Student: The target is a DUF86 domain-containing protein from the Bacteroidota/Chlorobiota group. Its site spans helices and adjoining loops, mixing hydrophobic and charged side chains.

The target sequence: MSKRDDRLLLQDMAEAVDKILRYTEGRSFDQWQGDEFLQDAVIRNFEVIGEACRHLSHALTREHPDIDWGGIRDFRNLLVHEYFGVDATIVWEILSTDLPKLRTRLHELVGR

The starting binder, a nanobody: EVQLVESGGGLVQAGGSLRLSCVASGIKYGFIAAAWYRQPPGNERDWVATIGPAIIEYADSVKGRFTVSRDNAKNTLYLQMNSLEPEDTATYYCWDSIRKIWGQGTLVTVSS

In silico complex, binder last:
Amino acid sequence: MSKRDDRLLLQDMAEAVDKILRYTEGRSFDQWQGDEFLQDAVIRNFEVIGEACRHLSHALTREHPDIDWGGIRDFRNLLVHEYFGVDATIVWEILSTDLPKLRTRLHELVGR
Amino acid sequence: EVQLVESGGGLVQAGGSLRLSCVASGIKYGFIAAAWYRQPPGNERDWVATIGPAIIEYADSVKGRFTVSRDNAKNTLYLQMNSLEPEDTATYYCWDSIRKIWGQGTLVTVSS
């Protein structure tokens, strides 16, 4: 993977993270839990994040060990392989606590 | 039923290293978000490190010396502790952030 490919992949990840946070802004857990359309849109963007992450070079990922690249990939694999969907509580916990921090780091890596 | 069991604690001289393990039984999806805490003798339980699903963070007092990691094929969370000092003496606890479950702890004693 070239450095240019890494930058494009990081941009895809950052855009998907921004979408998730925008879609869920101002929502409560109860609103989230009762909105299957919102859940599907969020999960799709998590799949984009994880798929892009799978293609990042080892050089990039080793340079930034504060990002749990393995965890991002593992979560995408979970979302892809669960026929009955992922627990909405788990997805909510991730987007509420961890995702804003990831957003900050991704924008720094992209140069924003 | 989910249970977390820590191991790897013991007596070590200052400057030494230890690797702690936390094995989870009965979990679905492995460790998604997890943390290490420690309780020095006679003190409150202090945060040490957090892993996943996207971001890895460390308390300032351990940054650069401790590394958290996981192997979800083995349902195991690790804490590699290097350059240990007497102030690192504590009972170390594994925490599953999603399921809100503590392990029973493993004692680390660092002698000068």

How do they meet?

Tutor: All structures and outcomes here are computed predictions, not measurements, and real binding may differ. Numbering runs sequentially along each chain, without an antibody scheme. The binder's CDR1 lies against target L78, I90 and I94, its CDR2 runs along the loop at target D66 and D68 and reaches D98 and K101, and its CDR3 meets target I90 and E93. Each candidate is made from the incumbent, the best design so far, and compared with it.

Student: In CDR1, Y29 rests against target L78, E82 and I90. What does the swap Y29P do?

Tutor: It comes out about level by the score, so the start remains the incumbent. Proline keeps only target L78, which suggests that the tyrosine's other contacts add little here.

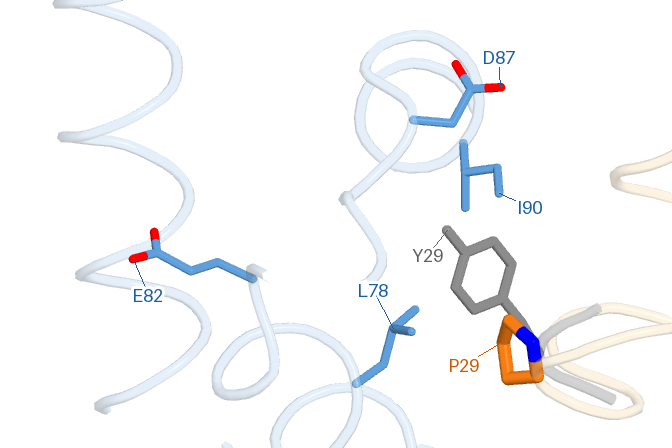
Y29P near target L78, E82 and I90, with the old side chain gray, the new one orange and target residues blue. The close-ups each come from a single predicted structure, whose polar contacts are dashed; the description keeps to bonds found in a majority of the models.

Student: I55 in CDR2 touches target K101 and L102. How does I55V fare?

Tutor: That candidate is inferior by the score. Valine keeps target K101 but loses L102, and binder A54 loses its backbone hydrogen bond to target D98. Being one carbon shorter, valine probably seats the loop less snugly.

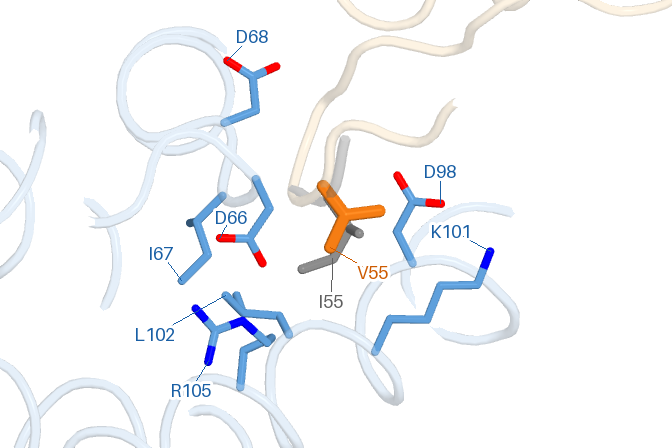
I55V beside target D98, K101 and L102.

Student: P53, also in CDR2, contacts target I94 and D98 and shares a backbone hydrogen bond with I72. What about P53T?

Tutor: By the score it is far inferior. No reliable placement of the binder emerges, so there are no contacts to explain why. A small, polar side chain may suit this largely hydrophobic spot poorly.

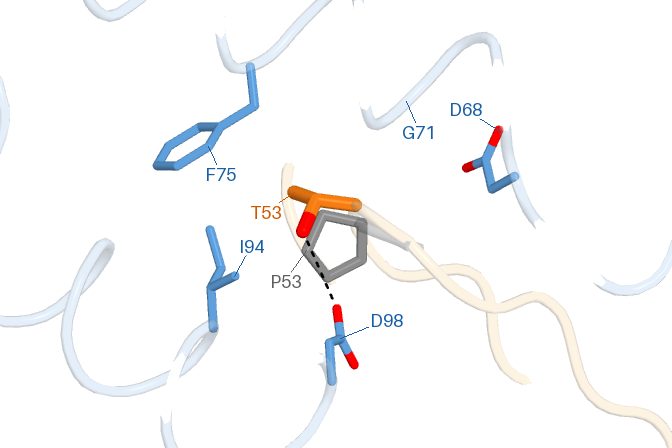
P53T with target F75, I94 and D98.

Student: S97 in CDR3 only grazes target E93. What happens with S97K?

Tutor: It is superior by the score and becomes the incumbent. The longer lysine lies against target E93. Their opposite charges plausibly help, although no salt bridge is predicted.

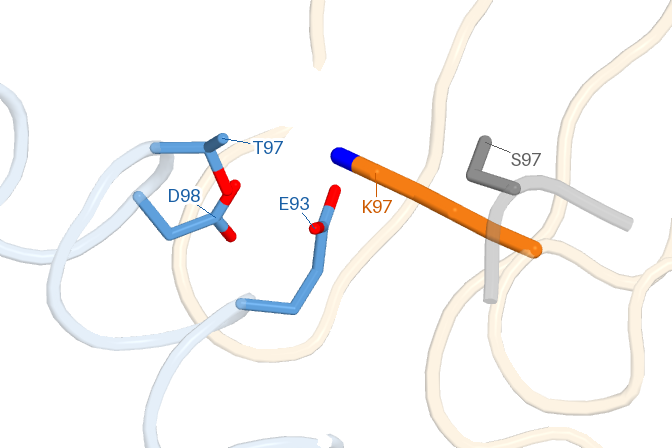
S97K near target E93, T97 and D98.

Student: In this incumbent, I32 of CDR1 just brushes target F75, L78 and I94. And I32R?

Tutor: The score is essentially unchanged, and the swap is not kept. Arginine meets target L78 and I90 and forms a salt bridge with E82. However, binder K28 loses its own bridge to that glutamate, and binder P53 loses its backbone bond to target I72, so gains and losses may cancel.

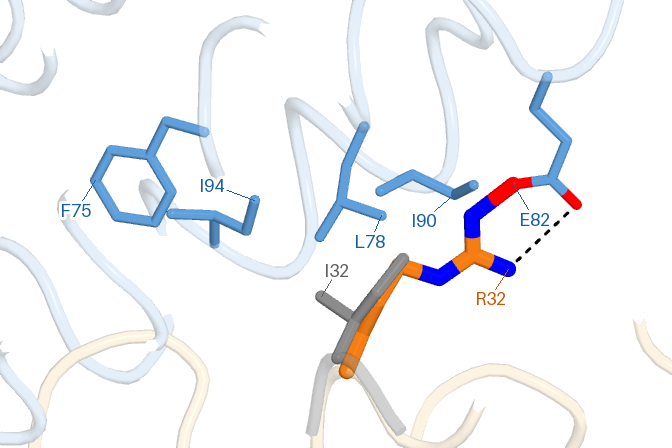
I32R among target L78, E82 and I90.

Student: Suppose I32R comes with A33F, at a neighboring CDR1 position that has no steady hold on the target?

Tutor: The pair is far inferior by the score, and the modelled complex is too uncertain to read. Since I32R alone is neutral on this incumbent, phenylalanine is the likely trouble, perhaps through crowding, by itself or alongside arginine.

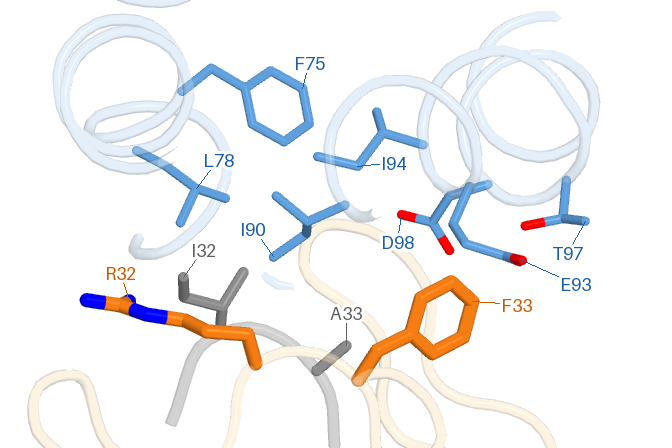
I32R and A33F with target F75, I90, I94 and T97.

Student: K28 in CDR1 bridges to target E82, while binder P53 sits by target I72, I94 and D98. What do K28E and P53I do together?

Tutor: They give a candidate far inferior by the score. Isoleucine keeps proline's contacts and adds target F75, but binder E28 has no steady partner, and binder Y29 lets go of target E82. Repulsion between the glutamates is a reasonable guess, though neither swap is tested alone.

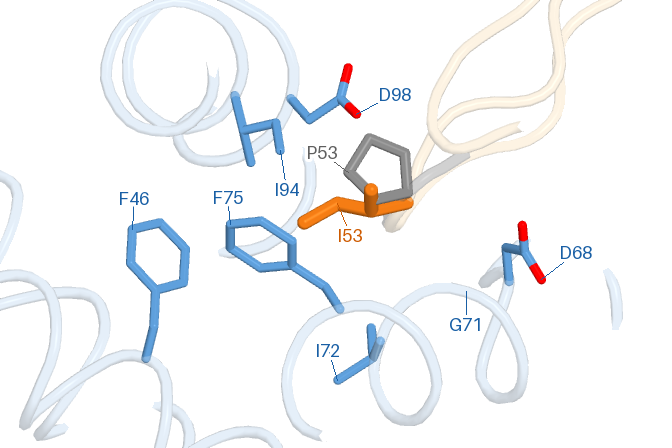
P53I beside target I72, F75, I94 and D98.

Student: With binder A33 making no lasting contact and P53 still against target I94 and D98, what of A33Q plus P53Y?

Tutor: This candidate is superior by the score, and both swaps join S97K in the incumbent. Glutamine hydrogen-bonds to target T97. Tyrosine reaches target F46, I72, F75, I94, D98 and L99, with a backbone hydrogen bond to D98. Its ring appears to fill a hydrophobic pocket between helices, but the credit cannot be divided between the swaps.

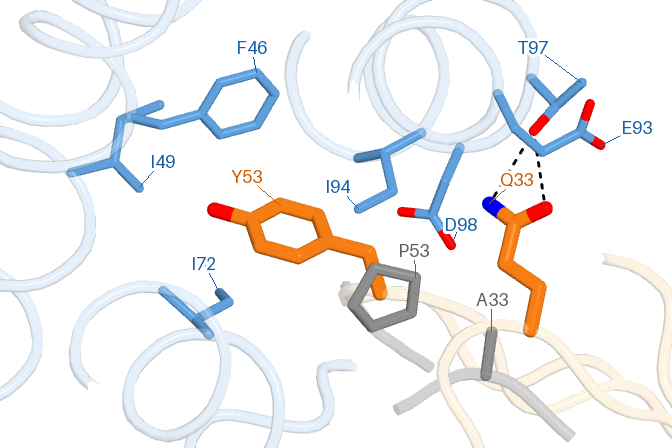
P53Y and A33Q with target F46, I72, I94, T97 and D98.

Student: E57 in CDR2 lies along target K101 and forms a salt bridge with it. How does E57D compare?

Tutor: It is inferior by the score. Aspartate makes no steady target contact, and new contacts elsewhere do not make up for that. The charge is the same, so the shorter reach is the likely cause.

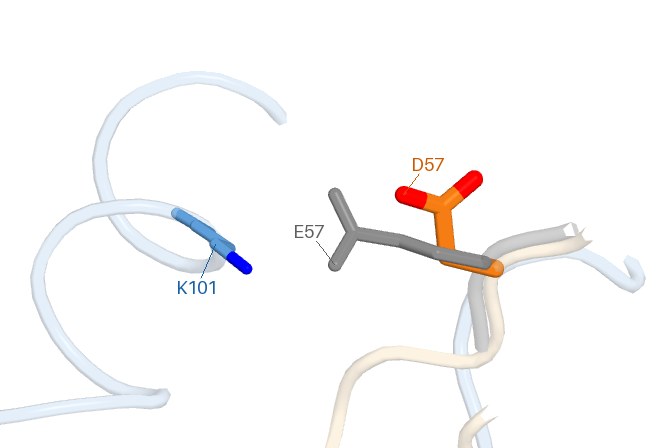
E57D next to target K101.

Student: Binder I55 now touches target D98, K101 and L102, and binder E57 has that bridge. What follows from I55N with E57Q?

Tutor: The score marks it as inferior. Asparagine retains only target K101, which glutamine hardly reaches. Losing hydrophobic contact and losing the charge pair could each contribute.

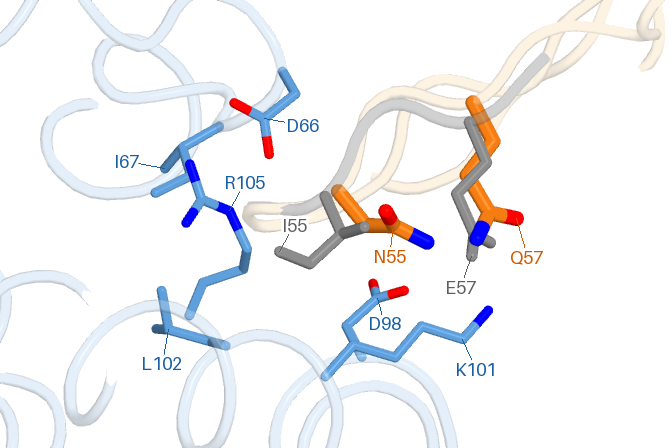
I55N and E57Q near target D98, K101 and L102.

Student: Binder I32 now rests on target I90 and I94. What does I32R do on this incumbent?

Tutor: Here it is superior by the score and is carried forward. Arginine forms a salt bridge with target D74 and lies against F75 and I90, while binder Y29 gains target V86. Earlier the same swap pairs with target E82 instead, so binder Q33 and Y53 may change where the arginine can settle.

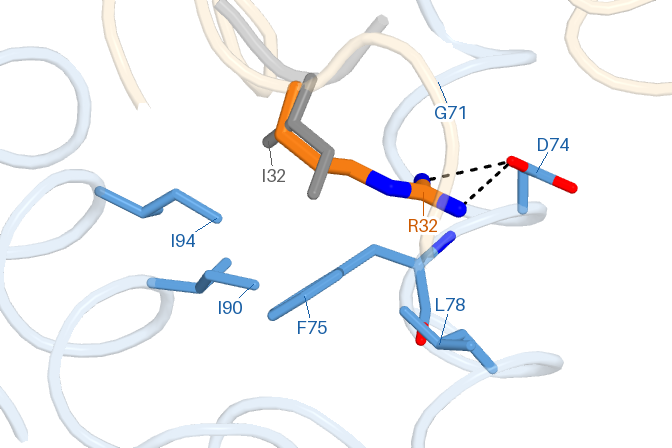
I32R among target D74, F75 and I90.

Student: Binder Y53 occupies the pocket lined by target F46, I72, F75, I94 and L99. What about Y53W?

Tutor: Tryptophan is inferior by the score. It keeps all of tyrosine's partners and adds target I49 and L102, so the contacts do not explain the result. The larger ring may fit with some strain.

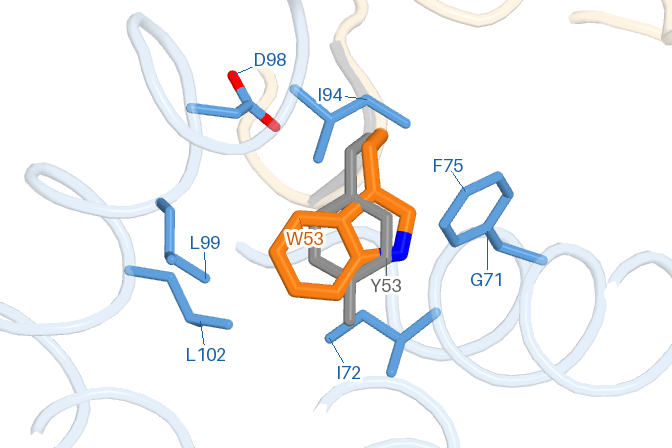
Y53W with target I72, F75, L99 and L102.

Student: Binder R32 bridges to target D74 and touches F75 and I90. How does R32K turn out?

Tutor: Far inferior by the score. Lysine keeps only target F75, and binder Y29 loses target V86, although binder K28 regains its bridge to target E82. Positive charge alone seems insufficient: arginine's longer side chain and broad, flat tip may be what spans target D74 and I90.

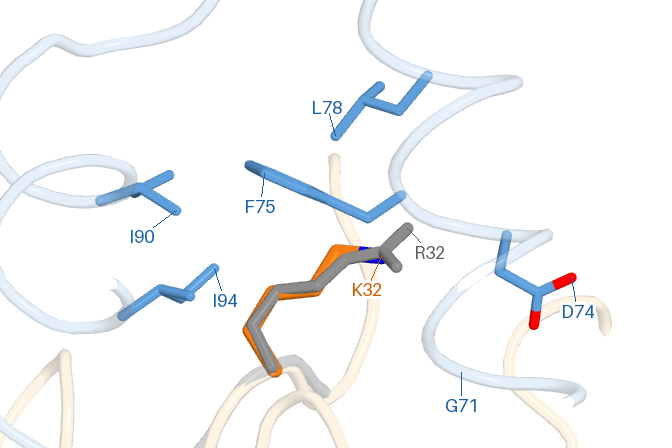
R32K beside target D74, F75 and I90.

Student: Back in the pocket, binder Y53 reaches as far as target F46 and L99. Where does Y53T land?

Tutor: It lands far below the incumbent, greatly inferior by the score. Threonine touches target F75 and I94 and has backbone hydrogen bonds with I72 and D98, but it no longer meets F46 or L99. It probably leaves much of the pocket empty, and backbone bonds do not seem to compensate.

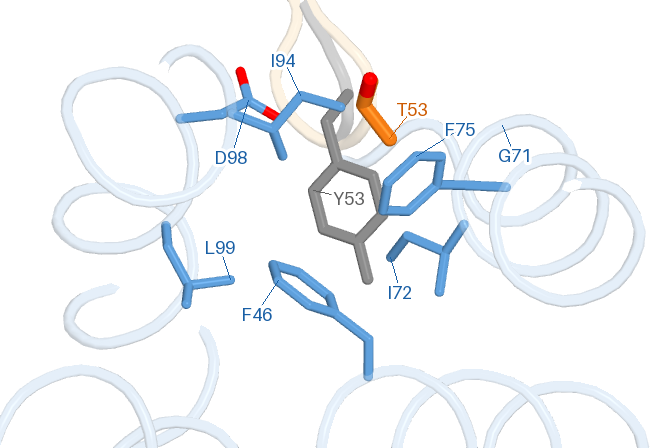
Y53T with target F46, I72, F75, I94 and L99.

Student: Binder Y29 covers target L78, E82, V86 and I90, with binder R32 still at target D74, F75 and I90. What if Y29V and R32F come together?

Tutor: The result roughly ties by the score, so the incumbent stays. Valine just skims target I90, the new phenylalanine has no stable contact, and binder Q33 loses its bond to target T97. Meanwhile binder F31 comes against target G71, D74 and F75. CDR1 seems to rearrange, with that ring compensating.

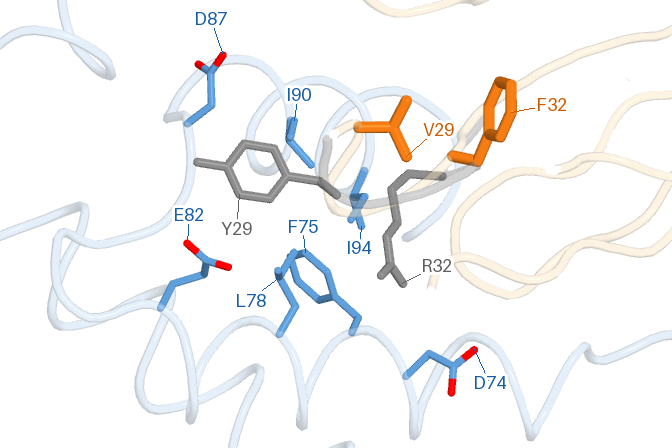
Y29V and R32F near target D74, F75, L78 and I90.

Student: I98 in the binder's CDR3 leans on target I90 and E93. What is the effect of I98Q?

Tutor: By the score, that swap is far inferior. Glutamine makes only glancing contact with target I90, and binder R32 comes away from target F75. A polar amide is probably a poor cover for this hydrophobic patch, and the isoleucine may also help hold CDR1 in place.

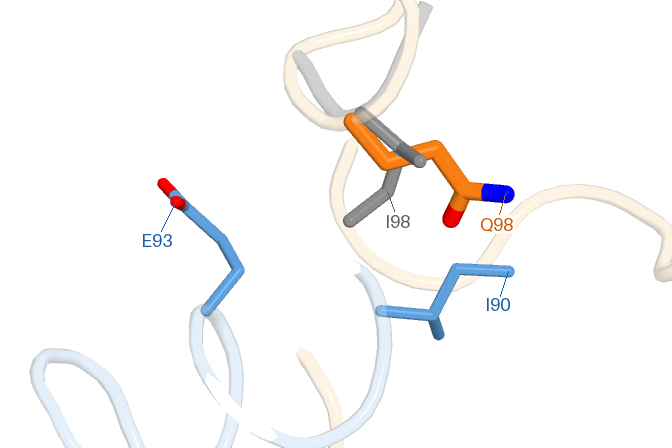
I98Q beside target I90 and E93.

Student: Binder Y29 still lies over target L78, E82, V86 and I90, and binder E57 pairs with target K101. How about Y29N with E57Q?

Tutor: Together they are far inferior by the score. Asparagine keeps target L78 and I90 but loses E82 and V86, and glutamine trades the salt bridge with target K101 for a hydrogen bond. Every candidate that replaces binder E57 falls behind, while the others that replace Y29 tie, so the lost charge pair is a plausible cause. Neither swap is isolated, though.

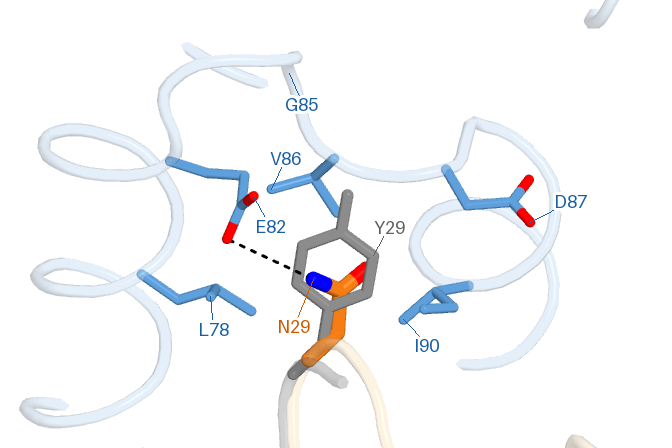
Y29N near target L78, E82, V86 and I90.

Student: Which design is best overall?

Tutor: The incumbent carrying S97K, A33Q, P53Y and I32R. It is far superior to the start by the score, and its interface is predicted with confidence.

Its sequence: EVQLVESGGGLVQAGGSLRLSCVASGIKYGFRQAAWYRQPPGNERDWVATIGYAIIEYADSVKGRFTVSRDNAKNTLYLQMNSLEPEDTATYYCWDKIRKIWGQGTLVTVSS

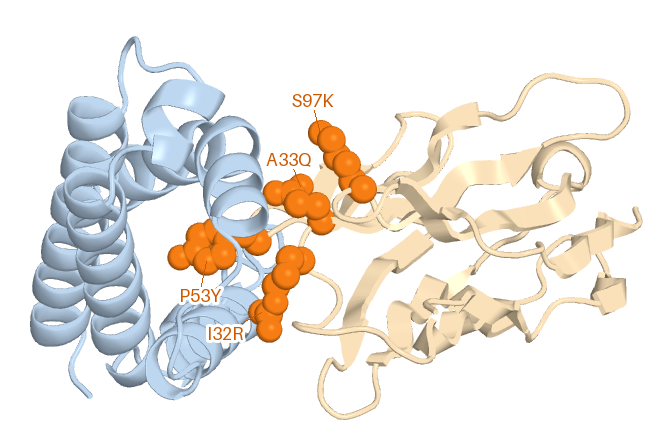
The whole final complex, with the target pale blue, the binder pale orange and the side chains that differ from the start as orange spheres.

Student: So what does this target want from a binder?

Tutor: The predictions favor tyrosine at binder position 53, in the pocket formed by target F46, I72, F75, I94 and L99. Threonine appears too small there and tryptophan perhaps too large. They also favor isoleucine at binder position 55, against target L102, and at binder position 98, against target I90.

Around that core, they prefer side chains with enough reach: binder E57 for target K101, binder R32 for target D74 once Q33 and Y53 are present, and binder K97 beside target E93. Binder Q33 bonds to target T97, though its own share is unknown, and binder position 29 tolerates some change.

The predictions argue against smaller or polar replacements for those isoleucines, against shorter residues of the same charge at binder positions 32 and 57, and, less certainly, against a bulky ring at 33 or an acid at 28 near target E82.